# Side-chain requirements at a nanobody interface with RsfS

The site considered here on the ribosomal silencing factor RsfS poses a mixed chemical problem. Aromatic and aliphatic side chains lie among glutamates, so a binder must cover nonpolar surface while leaving nearby charges solvated or paired. All structures and outcomes below are computed rather than measured, and each statement about binding is a prediction from a modelled interface.

Target sequence: MEINGEELARLITKAADDKKALDINILDLRGISILADYFVICSGKTEIQVKAIARAITGEVEEELDIELKRKEGMDQAKWVLLDYADVIVHIFQQEEREFYELERLWGDAKEVTWES

Starting nanobody: EVQLVESGGGVVQPGGSLRLSCAASGFTAVFYAMYWYRQAAGIERELIAYIFGPGRTYYVDSVKGRFTISRDNSENTMYLQMNSLRAEDTGLYYCARGELGDYGPDRSASEYKHWGQGTLVTVSS

Predicted starting complex, target first:
Amino acid sequence: MEINGEELARLITKAADDKKALDINILDLRGISILADYFVICSGKTEIQVKAIARAITGEVEEELDIELKRKEGMDQAKWVLLDYADVIVHIFQQEEREFYELERLWGDAKEVTWES
Amino acid sequence: EVQLVESGGGVVQPGGSLRLSCAASGFTAVFYAMYWYRQAAGIERELIAYIFGPGRTYYVDSVKGRFTISRDNSENTMYLQMNSLRAEDTGLYYCARGELGDYGPDRSASEYKHWGQGTLVTVSS
Repeated sequence: MEINGEELARLITKAADDKKALDINILDLRGISILADYFVICSGKTEIQVKAIARAITGEVEEELDIELKRKEGMDQAKWVLLDYADVIVHIFQQEEREFYELERLWGDAKEVTWES
Repeated sequence: EVQLVESGGGVVQPGGSLRLSCAASGFTAVFYAMYWYRQAAGIERELIAYIFGPGRTYYVDSVKGRFTISRDNSENTMYLQMNSLRAEDTGLYYCARGELGDYGPDRSASEYKHWGQGTLVTVSS
């Protein structure tokens, strides 16, 4: 029922990894930004893969947890899909858009969370 | 529920300065390309400057070196610092938001979906 932000971020990361998301990074924003407690940032090589990753994440969170997705953006073109779970914001990029935006540089002081499994 | 609200306009003499604000609500501004446009009476809105990504900026030649676009992520607000103002800078100044994943201005202002109401800048002697 209730899960802390780190646990949610790890569940999301596992779902993304199962869909072969690239370069998965969890950023701990606590004490750095009020936008969220964590970002989960990853990439897909194609529009189709980005959409598949997004659907895998939303499906896993809905199946495993009672957490409402507050906002979903960018699914039409799937260049950058944003999933807002309040404590955790998920960013799913096509690789070119990730390199161009350099989102992680904006929070370069954030700690990267080691994830496995 | 996306809203953009401009402020900071006013009357100023040539050579003066103004700082415009664009307060954003209903979205996280740092994730989007954000634009300043201006409109003099009787003509189309024209691009002035934009900011996107990690702080990449663009300025049209007529304002380059005089105007500075910036943003404050903690306030969800974009700014336009306007220095060395000239009479031809008079106009209604609008902010606009691009779509997620877009990072350049469209040439047609009618293609943006989210605009503020504008703030008036008058430069007169």

Numbering is sequential along each chain. Initially, binder F31 in CDR1 sits among target F39, W80, L82, H91, L103 and W107. CDR2 meets target F100, E102 and L106, while CDR3 reaches from the target's strands to its helical F100 and Y101.

## 1. T28N, G53R and P54A

Given T28N, G53R and P54A, the model expects greatly diminished binding. Beforehand, T28 in CDR1 rests on target L35, while in CDR2 P54 meets target L106 and G53 grazes target Y101 and L106. The mutant cannot be placed reliably, so its contacts offer no explanation. The starting design remains the running best.

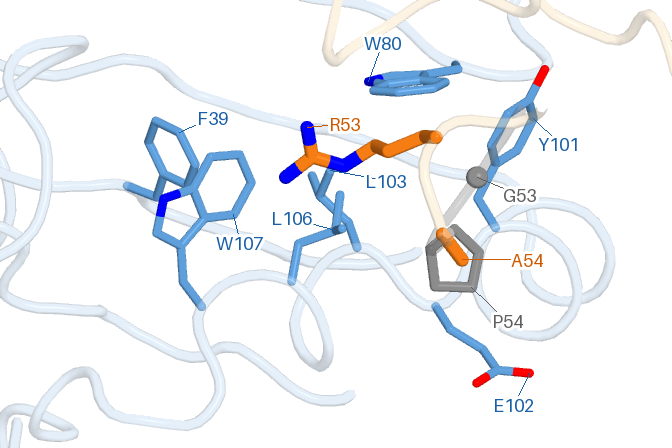
G53R and P54A overlaid on the earlier pose near target Y101 and L106, with old side chains gray, new ones orange and target residues blue. Only one of the repeated predictions is pictured each time, with dashes for its possible hydrogen bonds; the discussion ignores those that don't recur across predictions.

## 2. A33K

Consider A33K. Relative to the running best, predicted affinity is lowered. A33 in CDR1 has no persistent target contact, and the lysine mutant has no dependable pose, leaving the cause unclear. The edit is set aside.

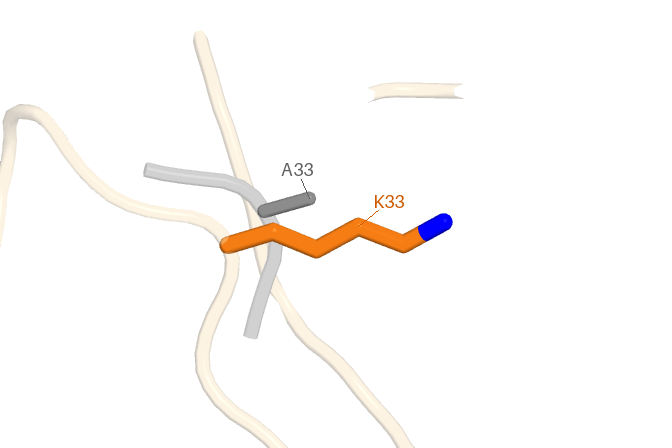
A33K, with no target residue close enough to be drawn.

## 3. F52V

F52V makes predicted binding much stronger. In CDR2, phenylalanine lies against target F100, whereas valine meets both F100 and Y101. The compact, branched side chain may fit this aromatic pair better. Elsewhere, binder G26 loses its backbone hydrogen bond to target R71, and binder V30 and Y103 lose their packing against target W107 and Y101, respectively. This mutant becomes the running best.

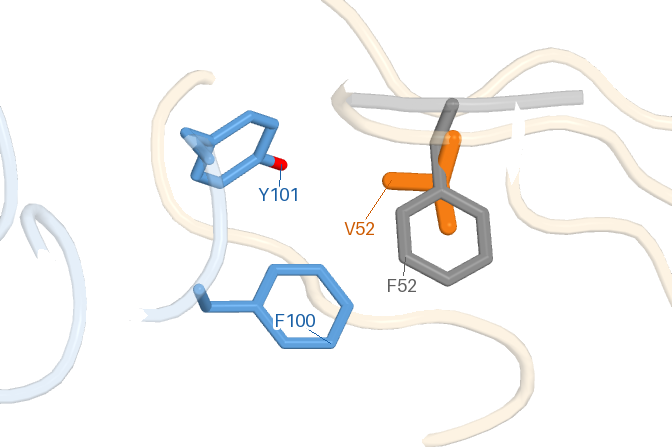
F52V beside target F100 and Y101.

## 4. F31I, G53F and P54L

The F31I, G53F and P54L mutant is expected to lose much of its affinity. Of the target cluster around binder F31, isoleucine retains only W80 and W107. The new F53 reaches target Y101, L103 and L106, but L54 merely brushes L106, where proline had engaged target Y101, E102 and L106.

The pose shifts, separating binder V52 from the aromatic pair and breaking the hydrogen bond from binder R56 to the target F100 backbone. Either lost aromatic packing or added CDR2 bulk could be responsible. None of the edits is kept.

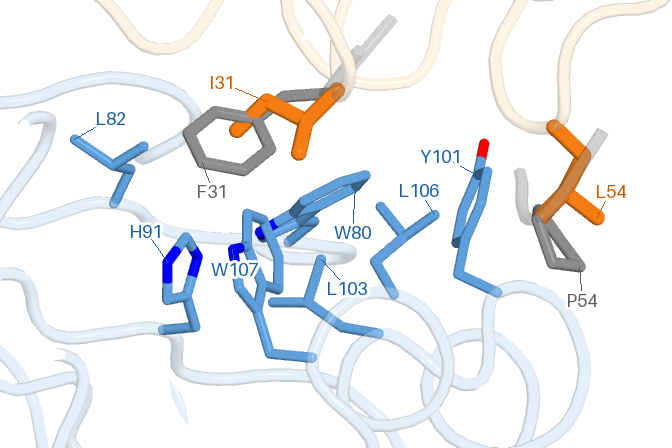
F31I and P54L with target W80, Y101, L106 and W107.

## 5. V52F, R107I and S108R

Given V52F, R107I and S108R, the model expects sharply diminished binding. The restored F52 contacts target Y101 but not F100, and binder Y103 gains target Y101 while losing E97. In CDR3, I107 lacks arginine's marginal contact with target Q77, and position 108 stays unengaged. The reversion is a plausible cause, in view of mutant 3, although it is not isolated here. The running best stands.

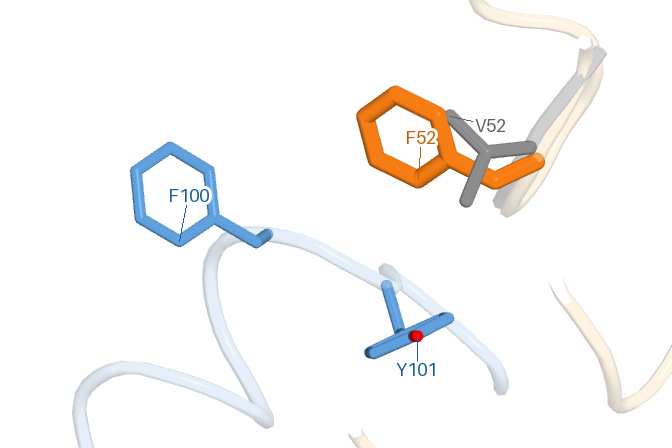
V52F beside target F100 and Y101.

## 6. A33K, Y103I and S108R

Consider A33K, Y103I and S108R together. Predicted affinity rises above that of the running best. In CDR3, I103 gives up tyrosine's hydrogen bond to target E97, keeps its packing against E96, E97 and F100, and adds Y101. Binder G26 and V30 regain target R71 and W107, respectively.

Binder K33, like alanine, only skims target Y101, and binder R108 makes no lasting contact. This points to isoleucine's fit against the helix, without proving it. All three edits are carried forward, including A33K, which was unfavourable alone in the starting design.

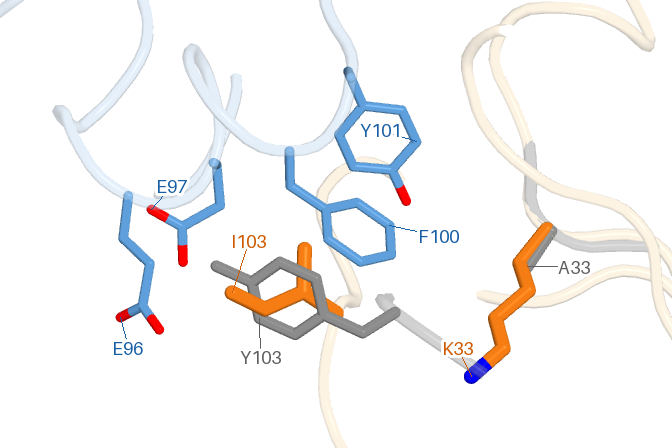
Y103I and A33K with target E96, E97, F100 and Y101.

## 7. I103L

I103L makes predicted binding weaker. Both isomers meet target E96, E97, F100 and Y101, so the contacts do not explain the difference. Isoleucine's branching nearer the backbone may better suit the local shape. It is retained.

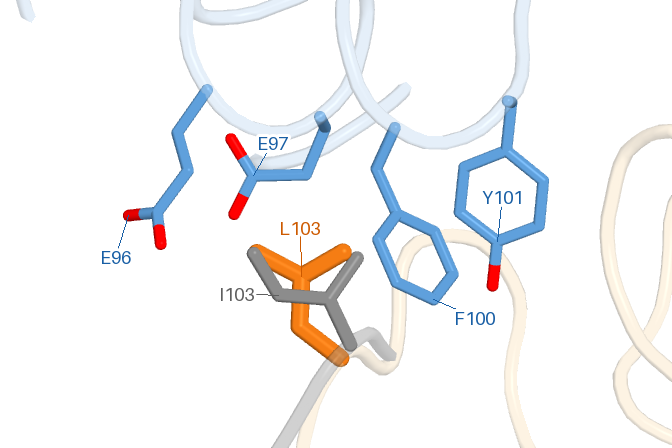
I103L against target E96, E97, F100 and Y101.

## 8. Y32T, R97Y and G101M

The Y32T, R97Y and G101M mutant is predicted to suffer a large loss of affinity. In the running best, Y32 in CDR1 hydrogen-bonds to target E73, while R97 and G101 in CDR3 make only glancing contacts. Threonine may be too short to preserve that bond, but no trustworthy pose is available to check this. The edits are discarded.

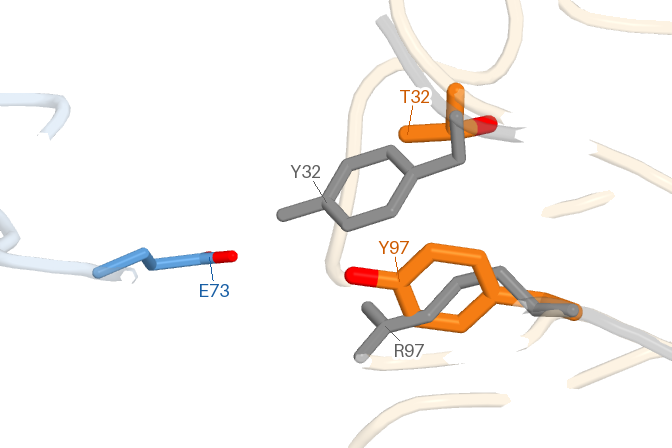
Y32T and R97Y overlaid on the earlier pose near target E73.

## 9. F31I

Given F31I alone, the model expects severely diminished binding. Phenylalanine contacts target F39, W80, L82, H91, L103 and W107, whereas the mutant has no reliable placement. Since isoleucine is also hydrophobic, the ring's size and flatness probably matter in this largely aromatic cluster. Binder F31 stays.

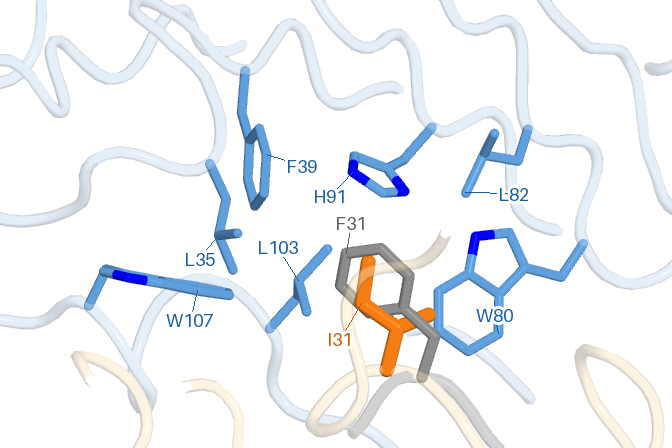
F31I with target F39, W80, L82, H91, L103 and W107.

## 10. E111D

Consider E111D. Predicted affinity is neither appreciably raised nor lowered. The edit shortens a CDR3 side chain while preserving its charge, and neither form steadily touches the target, which is consistent with a neutral result. The running best keeps glutamate.

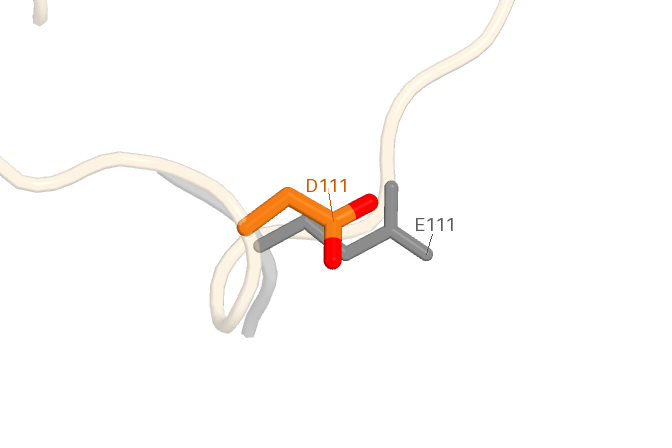
E111D, with no target residue near enough to show.

## 11. T28D, P54G and I103P

T28D, P54G and I103P make predicted binding far weaker. Binder D28 still meets target L35. Binder G54 exchanges proline's packing against target Y101 and E102 for backbone hydrogen bonds to target Y101 and R105. Binder P103 leaves the helical patch covered by isoleucine and contacts target K79, while binder F31 gains target L35 but loses W107. The new contacts apparently fail to offset the lost packing, and the edits are dropped.

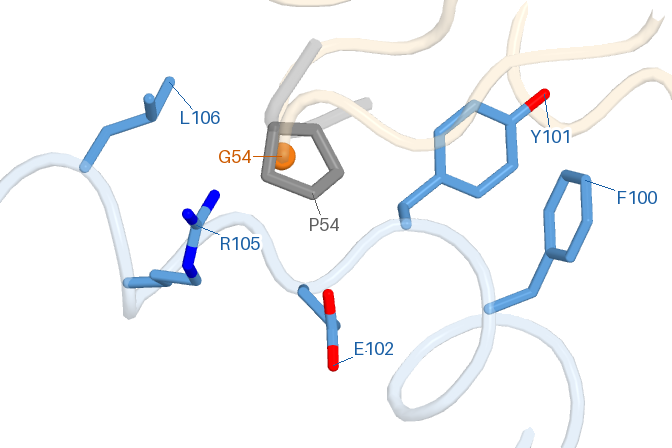
P54G near target Y101, E102 and R105.

## 12. K33R, R56G and E99D

The K33R, R56G and E99D mutant is expected to lose substantial affinity. R56 in CDR2 lies against target F100, hydrogen-bonds to its backbone and forms a salt bridge with target E102. Binder K33 and E99 only graze target Y101. Removing the arginine side chain is the likeliest cause, though the edits are combined and the new pose is uncertain. None is adopted.

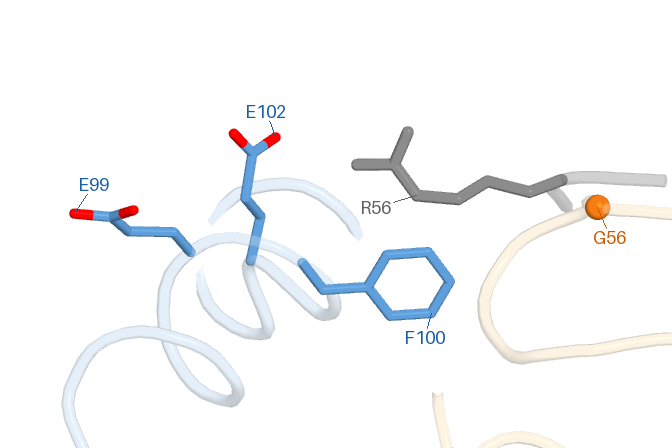
R56G near target E99, F100 and E102.

## 13. V30A, L100Y and I103D

Given V30A, L100Y and I103D, the model expects much poorer binding. Binder V30 normally meets target W107, binder L100 meets target E73 and W80, and binder I103 covers the helical patch. Aspartate could be repelled there by target E96 and E97, but without a credible pose this remains conjecture. The running best is unchanged.

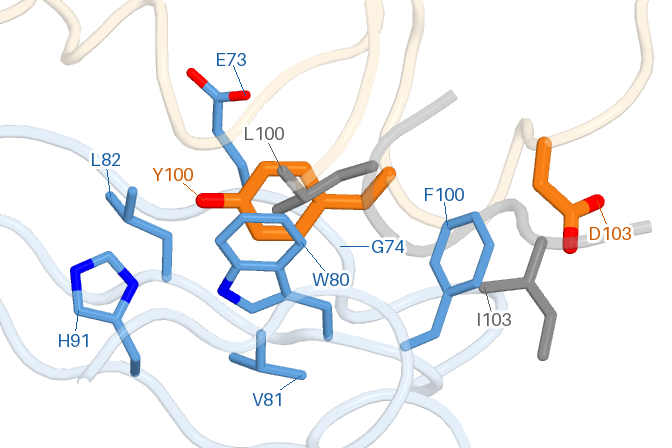
L100Y and I103D with target E73, W80 and F100.

## 14. V30F

Consider V30F. Predicted affinity falls far below that of the running best. The CDR1 phenylalanine keeps valine's contact with target W107 and adds L106, but binder G26 loses its backbone hydrogen bond to target R71. The ring may displace the loop, although mutant 3 shows that losing this bond need not be decisive. Valine is kept.

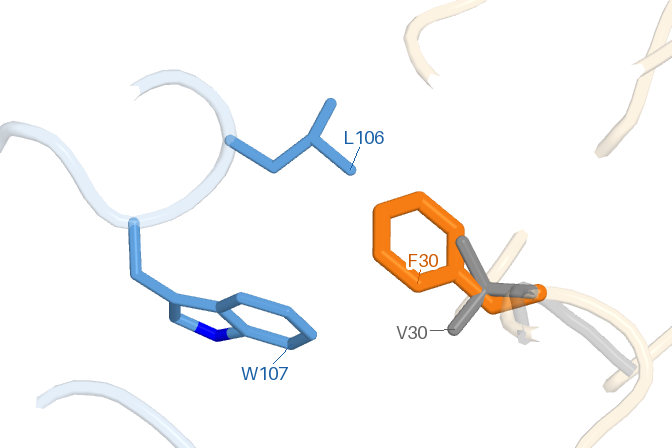
V30F beside target L106 and W107.

## 15. F27D, G101V and D102V

F27D, G101V and D102V make predicted binding much weaker. Beforehand, binder F27 and G101 contact the target only lightly, and binder D102 forms a backbone hydrogen bond to target Y101. Replacing an aromatic residue or a flexible glycine may reshape the loops, but the pose is too uncertain to tell. The edits are not retained.

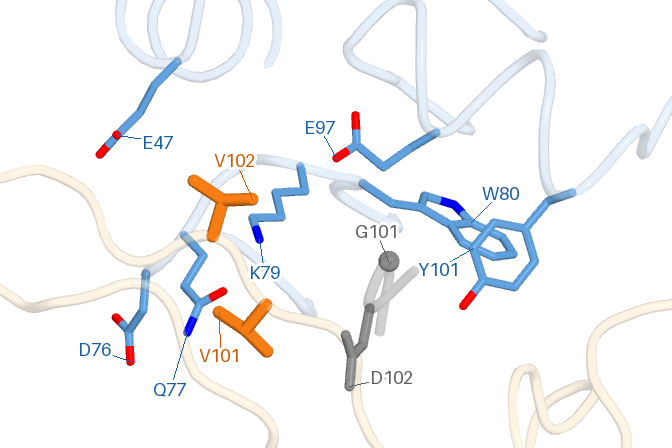
D102V and G101V overlaid on the earlier pose near target K79, W80, E97 and Y101.

## The resulting design and the preferences of the site

The overall best is mutant 6, which carries A33K, F52V, Y103I and S108R. It is predicted to bind far better than the starting design, with moderate confidence in the modelled interface.

Final sequence: EVQLVESGGGVVQPGGSLRLSCAASGFTAVFYKMYWYRQAAGIERELIAYIVGPGRTYYVDSVKGRFTISRDNSENTMYLQMNSLRAEDTGLYYCARGELGDIGPDRRASEYKHWGQGTLVTVSS

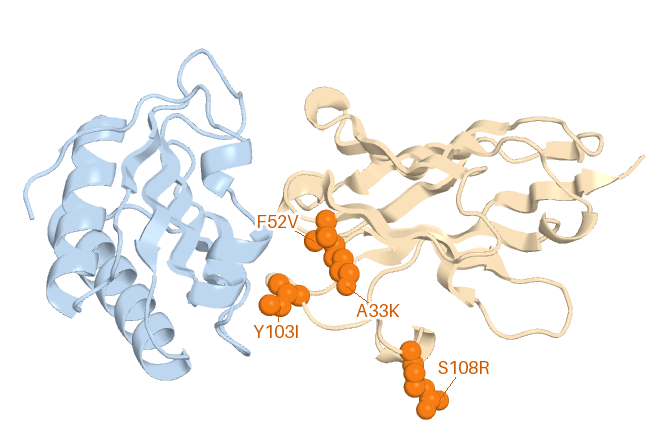
The final complex, with the target pale blue, the binder pale orange and side chains that differ from the start as orange spheres.

The predictions favour an aromatic ring at binder position 31, set in the cluster around target W80 and W107. They also favour compact, branched hydrophobic residues on the binder: valine at 30 against target W107, and valine at 52 with isoleucine at 103 against target F100 and Y101. Single edits support each of these preferences.

Around this core, the favoured design pairs binder Y32 with target E73 and binder R56 with target E102, while binder P54 and L100 add nonpolar packing. These positions change only in combination, so their individual importance is less certain.

The predictions argue against phenylalanine at binder positions 30 and 52, isoleucine at 31 and even leucine at 103. More tentatively, they discourage enlarging binder G53 or G101 and placing an acidic side chain beside target E96 and E97. At this site, side-chain shape appears to matter more than added hydrophobic bulk.